The starting design is a 64-residue minibinder set against a DUF4397 domain-containing protein from Bacteroidales, whose sequence here may be a single domain. Every structure and outcome below comes from computer prediction, and none from experiment.

Target: MRTFLKIGLCLLLAAGFFACEKDETPTTGRVKVSCKSSDGLKSFIIYTDVEPPKNIIYTKENPQDNFSVDFNPGNYIYTFVKSSGTSSGLEMFQIRAGRTTKISYNNGSPTIDY

Starting design: DEEEVEVAADDDDGWIKLSDEQERLLLSINNLTEEERERFYRLMRRMMRLRRRRRALRRARRQQ

Here is the predicted structure of the unmutated complex.
């Protein structure tokens, strides 16, 4: 019983520290892309999500291994382009603050994991 | 209504074959002339329509 008072005081101090860090909330999200150099990819491109897309906001030439990019929350469009001149097509994805969207090129088809 | 966007060979699993001009447009949107930008917008609309068709086909397959 006497230890509950000490535990309660510690919890109050911890809660106070959380309140003091009110600007710790992330304002951007992340996309993490996984692919290999052996996949024959020439480019990975992100556009703004307007119809039709109006701007390239990111290009990665010869994408390989894991890489990541931070963006403001919102909707985006990606494509991969192979050296053969083929495109994975346009796929929409979302960035949420403090979250990582994963795009994986895996043996023939890109996949998205939120 | 001439769609020049083709699905690539089966080993690419639904990849889209682009002409050299289409590839250039896709990669260079920020440096296009006004005329090229209009062709880019048409390409993007065609690719988005293809995406919608492919998603519908995948849903139909899963309903076995």
């Amino acid at each position: 019983m006497r230890t509950f008072l000490k535990i309660g005081l510690c919890l109050l101090l911890a809660a106070g520290f959380f309140a003091c860090e009110k600007d710790e909330t992330p304002t951007t999200g992340r996309v993490k892309v996984s692919c290999k150099s052996s996949d024959g990819l020439k480019s990975f491109i992100i556009y703004t999500d307007v119809e039709p897309p109006k701007n390239i906001i990111y290009t990665k030439e010869n994408p390989q291994d894991n890489f990541s990019v931070d963006f403001n929350p919102g909707n985006y469009i990606y494509t991969f382009v192979k050296s053969s001149g083929t495109s994975s097509g346009l796929e929409m994805f979302q960035i949420r603050a403090g979250r990582t969207t994963k795009i994986s090129y895996n043996n023939g088809s890109p996949t998205i994991d939120y | 209504d001439e769609e020049e966007v083709e699905v690539a060979a089966d080993d690419d699993d639904g990849w889209i074959k682009l002409s050299d001009e289409q590839e250039r447009l896709l990669l260079s949107i920020n440096n296009l002339t006004e005329e090229e930008r209009e062709r880019f917008y048409r390409l993007m609309r065609r690719m988005m329509r293809l995406r919608r068709r492919r998603r519908a086909l995948r849903r139909a397959r899963r309903q076995q």

The binder's second strand runs along the target's G85 to S87, pairing backbone with backbone, while binder W15 lies against target residues including F80, K82 and Y105. The binder's first helix covers the target's K42, I45, Y47 and V81. Its second helix stretches from the target loop around P53 to L90 and E91.

The first step is I29G, in the loop between the binder's helices, where the isoleucine rests on the target's K54, N55 and I56. The variant ranks better and becomes the best design so far. Glycine only grazes I56, but binder W15 gains contact with target G108, and binder F40 with target K54. Removing the branched side chain may let the helices settle more comfortably.

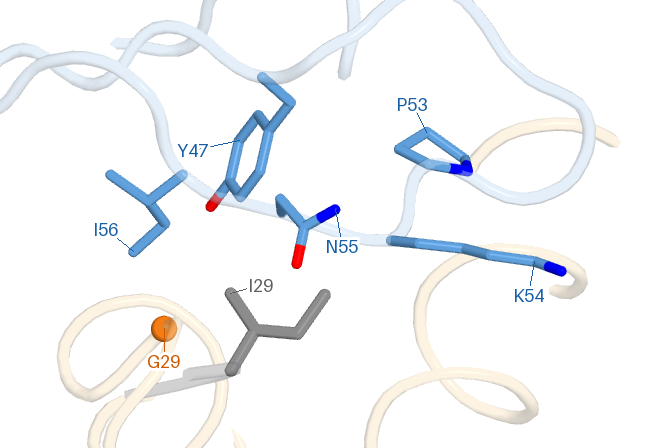
I29G beside target K54, N55 and I56, with the old side chain in gray, the new residue in orange and the target in blue. These views use one predicted model apiece and draw its polar contacts as dashes; the description keeps to bonds found in a majority of the models.

Next comes E23F in the first helix, replacing a glutamate that touches target V81 and forms a salt bridge with target K42. The ranking hardly moves, and the mutation is not kept. Phenylalanine lies against K42, V81 and G85, and binder L27 also reaches K42. The added packing seems roughly to repay the lost charge pair.

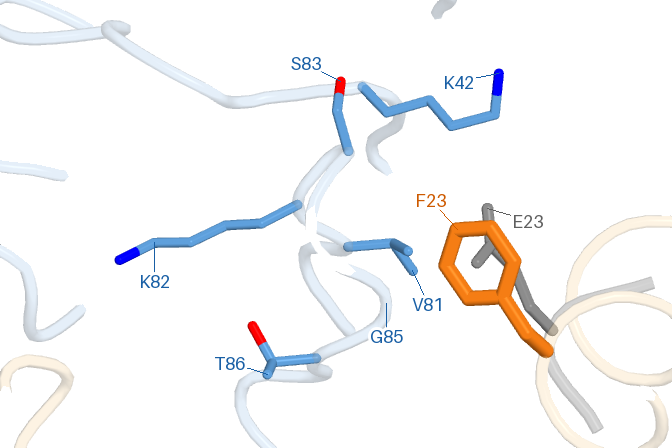
E23F with target K42, V81 and G85.

The following step combines I16V, L18H, Y41F and M47W. Binder I16 and L18 make the backbone hydrogen bonds to target S87 and G85. In the second helix, Y41 touches target P52 and K54, and M47 touches target G89 and L90. This combination ranks far worse and is dropped. It yields no reliable pose, so the damage cannot be traced to any one mutation.

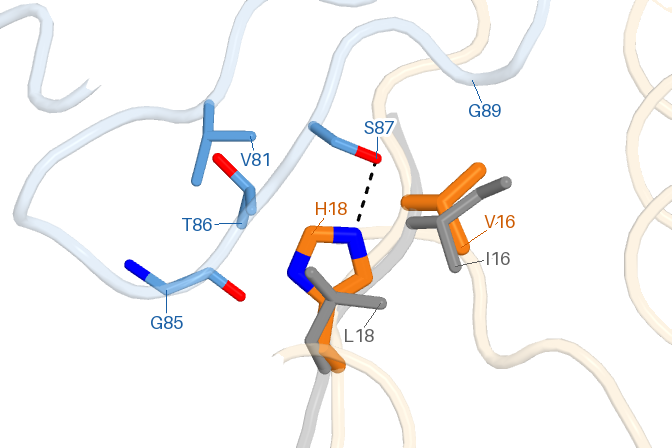
L18H and I16V near target G85, T86 and S87.

M47R then changes just the methionine lying on target G89 and L90. The design ranks far worse, with no dependable placement on the target, and methionine stays. A plausible reason is that this nonpolar patch cannot compensate for burying arginine's charge.

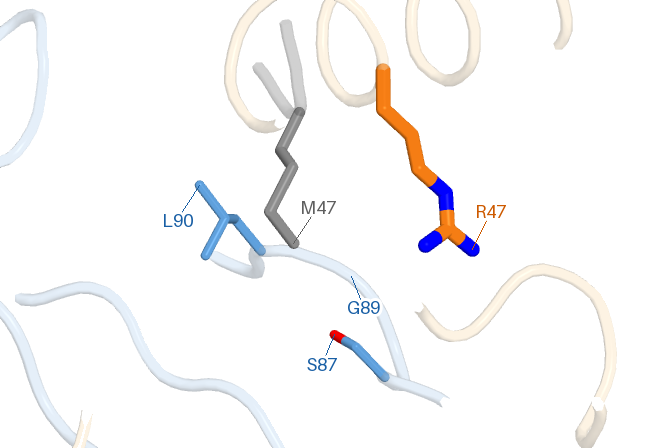
M47R near target G89 and L90, with the variant overlaid on the earlier design's pose.

In the loop between the helices, N30E replaces an asparagine that hydrogen-bonds to the backbone of target I56. The variant ranks about level and is set aside. Glutamate finds no lasting contact, which suggests that the original bond contributes little.

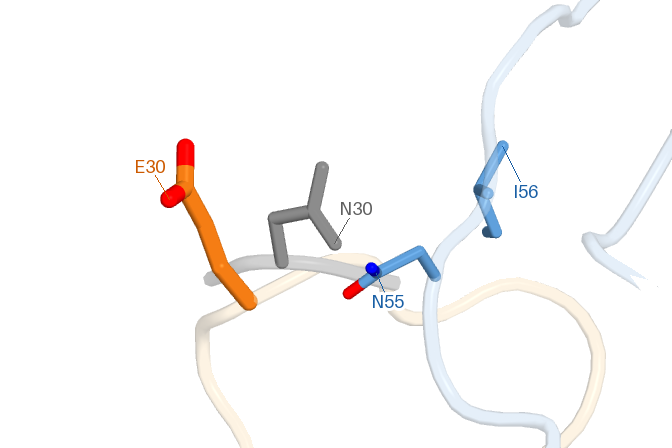
N30E beside target N55 and I56.

R51T alters the second helix, where the arginine forms a salt bridge with target E91 and leans on target M92. It ranks better and is carried forward. Threonine hydrogen-bonds to the backbone of target L90 and sits against L90 and E91, while binder R54 gains a bond to the backbone of target S88. Although binder M47 loses touch with target G89, a short polar side chain appears to fit this loop more closely than a long one.

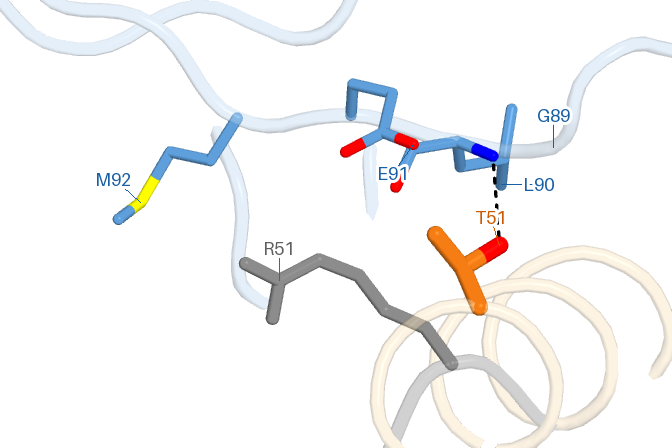
R51T with target L90, E91 and M92.

Earlier in that helix, F40P replaces a ring that rests on target Y47 and K54. The result ranks worse, so phenylalanine remains. Proline makes no sustained contact, and despite some new packing on target G89 and L90, binder R54 loses its links to target S88 and E91. Both the missing ring and proline's tendency to distort a helix could be responsible.

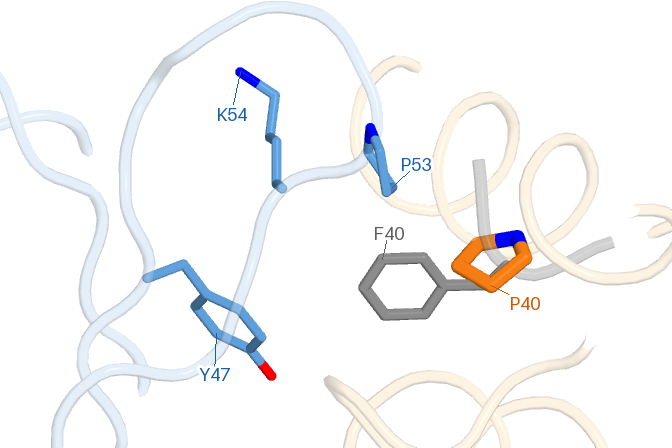
F40P near target Y47, P53 and K54.

The next step brings together I16M, E23F, R53E and R54Y. Binder I16 pairs with the backbone of target S87, E23 meets target K42 and V81, R53 has no regular partner, and R54 bonds to target S88 and E91. Together they rank better, and all four enter the best design so far. M16 keeps the strand pairing and adds packing on target G89, while F23 covers K42, V81 and G85. E53 makes no lasting contact, and Y54 merely brushes target S109. Elsewhere, binder L26 and L27 gain contact with target L90 and V81, and binder D13 bonds to S109. Broader nonpolar packing may explain the gain, but no single mutation can be credited, and E23F alone made little difference earlier.

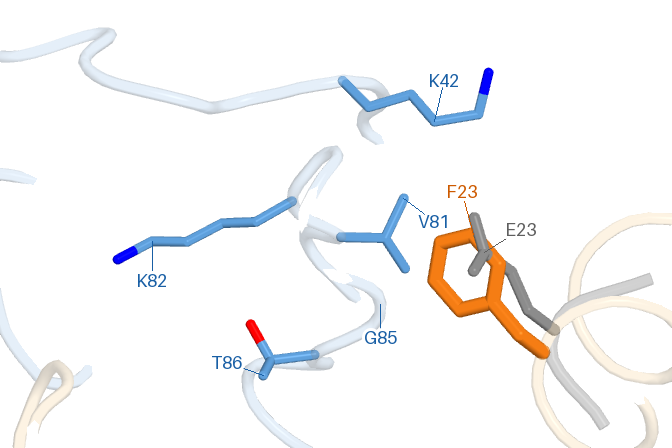
E23F with target K42, V81, G85 and T86.

A8L, D13S, G29D and R55P are then made together. Binder A8, in the first strand, has no stable contact, loop residue D13 bonds through its backbone to target S109, and G29 grazes target I56. Binder R55, in the second helix, bonds to the backbone of target S88 and pairs with target E91. The set ranks far worse and is discarded, with no trustworthy pose. Proline is a reasonable suspect because it removes those arginine bonds and strains a helix, but its effect is not isolated.

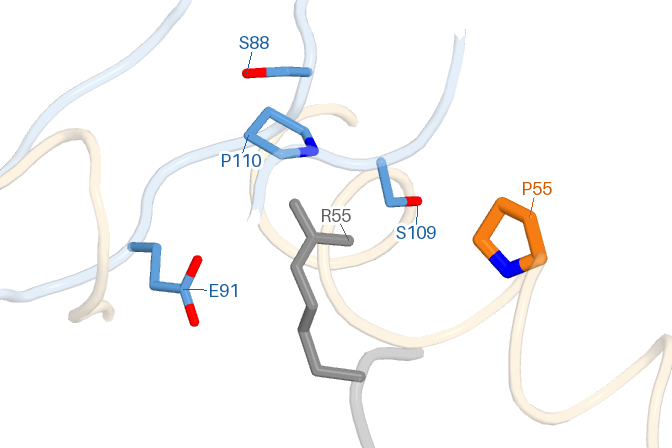
R55P near target S88, E91 and S109, with the variant overlaid on the earlier design's pose.

K17A shortens a lysine in the binder's second strand that lies against target T86. The design ranks far worse and is not kept. No convincing pose emerges, and that modest contact hardly explains so large a fall. Alanine favors strands less than lysine does, so it may also weaken the segment that pairs with the target.

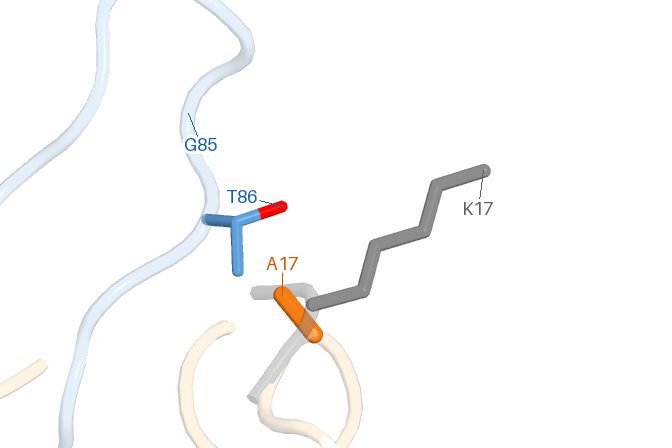
K17A beside target G85 and T86.

D13N removes the charge from the loop residue whose backbone bonds to target S109. The ranking is essentially unchanged, and aspartate stays. Asparagine touches target G108 instead, so neither the charge nor that bond seems essential.

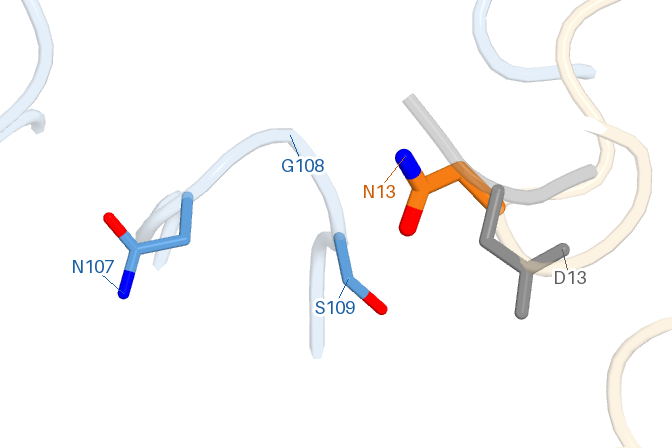
D13N near target N107, G108 and S109.

Another step combines D13G, M44R, T51W and R58I. Binder D13 and R58 both bond to target S109, M44 nestles among target Y47, K54, I77 and L90, and T51 fits against target G89 and L90. The variant ranks far worse and is abandoned. With no credible pose, the cause is uncertain, although a charge in the nonpolar site at 44 and a bulky ring in the close fit at 51 are both candidates.

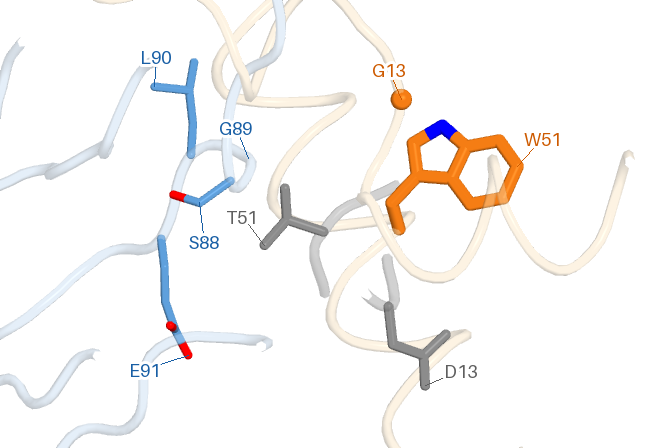
T51W and D13G, with target S88 to E91 drawn and the variant overlaid on the earlier design's pose.

D12N, M16N, F23Q and M48E follow. Binder D12 forms a salt bridge with target K82, and M16 pairs with target S87 and touches G89. F23 covers target K42, V81 and G85, while M48 rests on target I77 and L90. These mutations rank far worse, give no reliable pose and are dropped. They remove a charge pair and make three nonpolar side chains polar, and any of these changes could contribute.

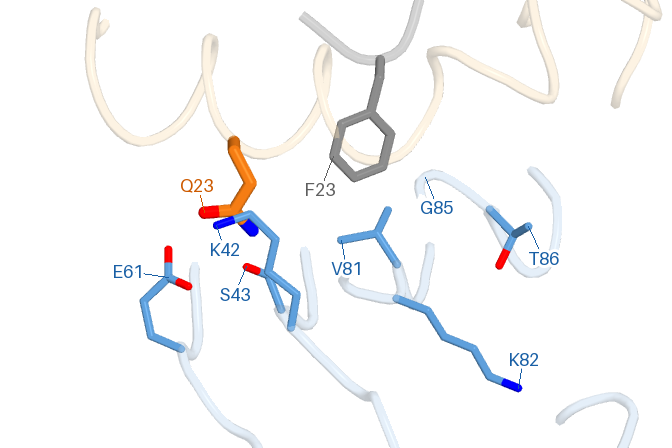
F23Q near target K42, V81 and G85.

D20P changes a residue at the start of the first helix that has no regular contact with the target. It ranks far worse, leaving the best design so far as it was. Proline has no target partner either, yet binder D13, K17 and R55 lose contacts with target S109, T86 and S88, respectively. The effect is presumably indirect: aspartate often stabilizes the start of a helix, and proline may shift the neighboring strand.

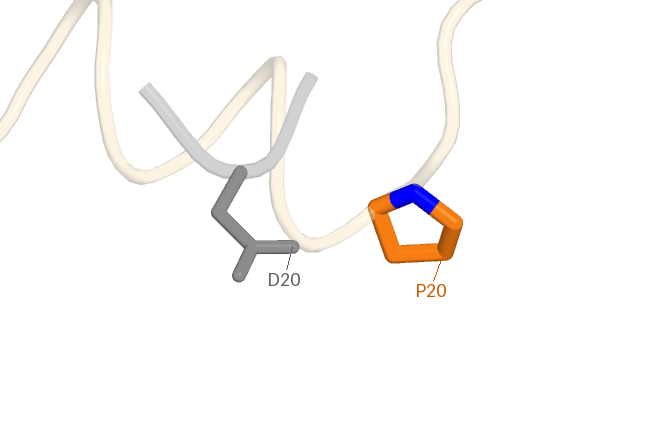
D20P, with the old binder overlaid on the new pose and no target residue near enough to draw.

A8L is now made alone, at the first-strand alanine that has no stable target contact. This design ranks better and is adopted. Leucine just reaches target T86, and binder D13 loses its bond to target S109, so the contacts offer little explanation. Leucine may help support the binder's own strands. Its earlier appearance in a poorly ranked set shows how a group can conceal a useful mutation.

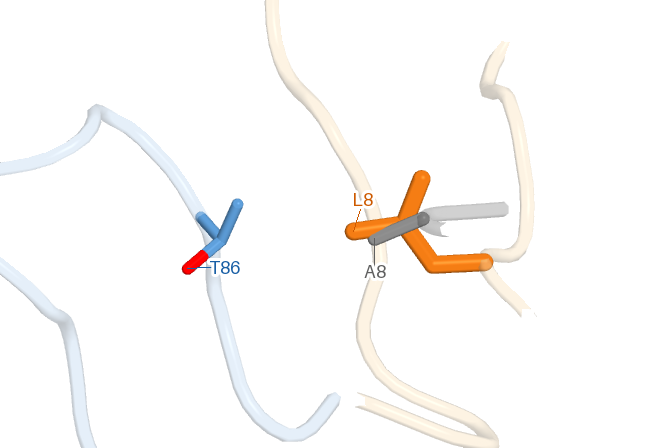
A8L beside target T86.

The next combination is M16V, L18F, F23M and M44A. Binder M16 and L18 pair with the target's backbone, and M16 also touches target G89. F23 lies on target K42, V81 and G85, and M44 on target Y47, K54, I77 and L90. The outcome ranks far worse and is not retained. Strand pairing survives and F18 adds contact with target S87, but V16 loses G89, M23 loses K42, and A44 only skims L90. Binder L26 also leaves target Y47 and L90. Thinner nonpolar packing is the likely cause, though the mutations cannot be separated.

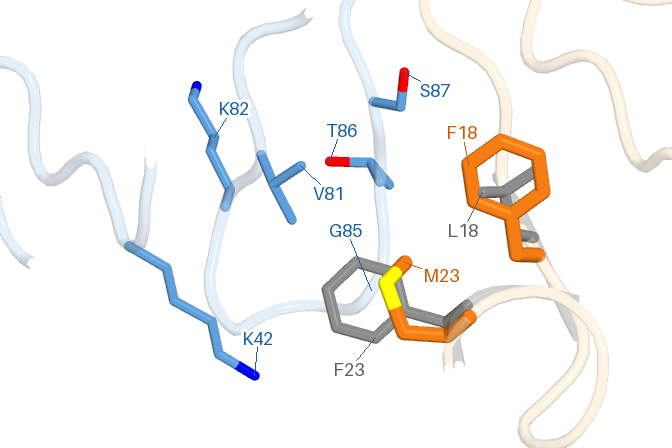
F23M and L18F with target K42, V81, G85 and S87.

N30D returns to the asparagine that touches target N55 and I56 and bonds to the latter's backbone. It ranks much the same, and asparagine is kept. Like glutamate before it, aspartate holds no lasting contact, again implying that this loop position matters little.

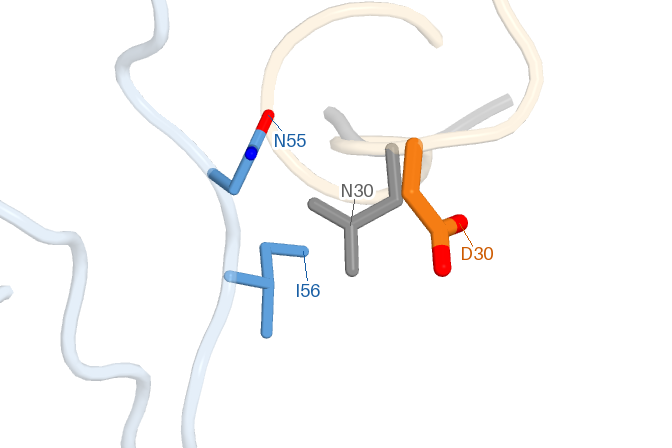
N30D beside target N55 and I56.

M16F, F23E, L27I and M44R are then combined. Binder M16 meets target S87 and G89, F23 and L27 share target K42 and V81, and M44 fills the site by target Y47 and L90. The variant ranks worse and is left behind. F16 adds contact with target S88 and E23 restores the salt bridge to K42, but I27 makes only glancing contacts. R44 still touches target I77 and L90 and bonds to the backbone of target T48, yet it loses Y47, as does binder L26. The new polar bonds apparently fail to make up for the lost packing.

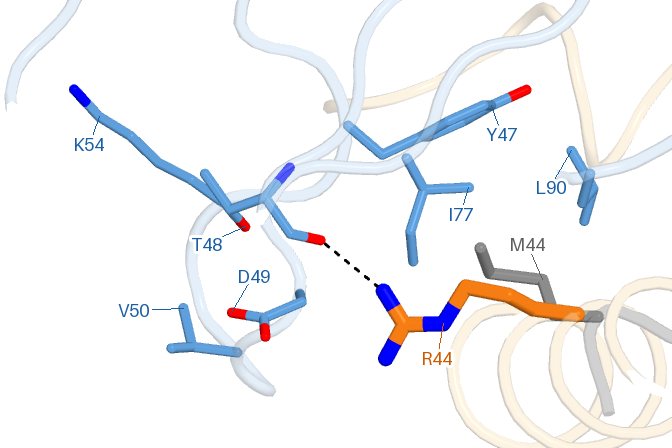
M44R among target Y47, T48, I77 and L90.

The best design overall carries A8L, I16M, E23F, I29G, R51T, R53E and R54Y. It ranks far better than the start, and its interface is predicted with confidence.

Final design: DEEEVEVLADDDDGWMKLSDEQFRLLLSGNNLTEEERERFYRLMRRMMRLTREYRALRRARRQQ

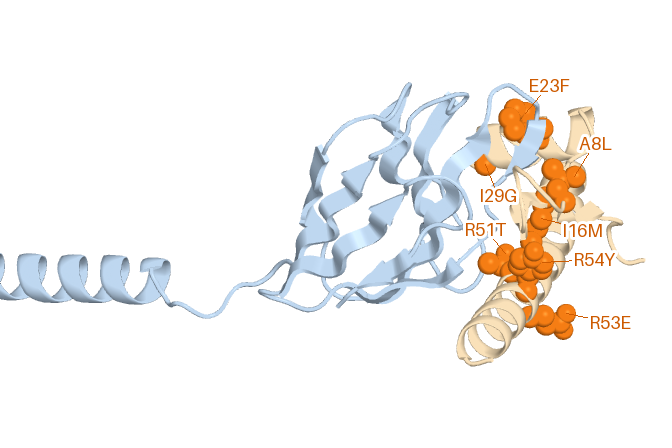
The final complex, with the target in pale blue, the binder in pale orange and side chains that differ from the start as orange spheres.

For this target, the predictions favor a binder strand that pairs with target G85 and S87 through positions 18 and 16, with lysine kept at 17. Binder W15 sits extensively against the target's F80, K82 and Y105, although it is never varied. Beside the strand, the favored designs cover the target's I45, Y47, V81, I77 and L90 with nonpolar side chains: leucines at binder positions 26 and 27, phenylalanine at 40 and methionines at 44, 47 and 48. Several of these are tested only in groups, and position 26 not at all. Position 23 accepts phenylalanine or glutamate.

Around the edges, the predictions prefer glycine to isoleucine at binder position 29, threonine to arginine at 51 and leucine to alanine at 8. Binder D12 and R55 supply charge partners for target K82 and E91, while positions 13 and 30 tolerate the polar replacements tried. The changes to avoid are arginine at 47, alanine at 17, proline at 20 or 40 and, less certainly, small or charged side chains at 44.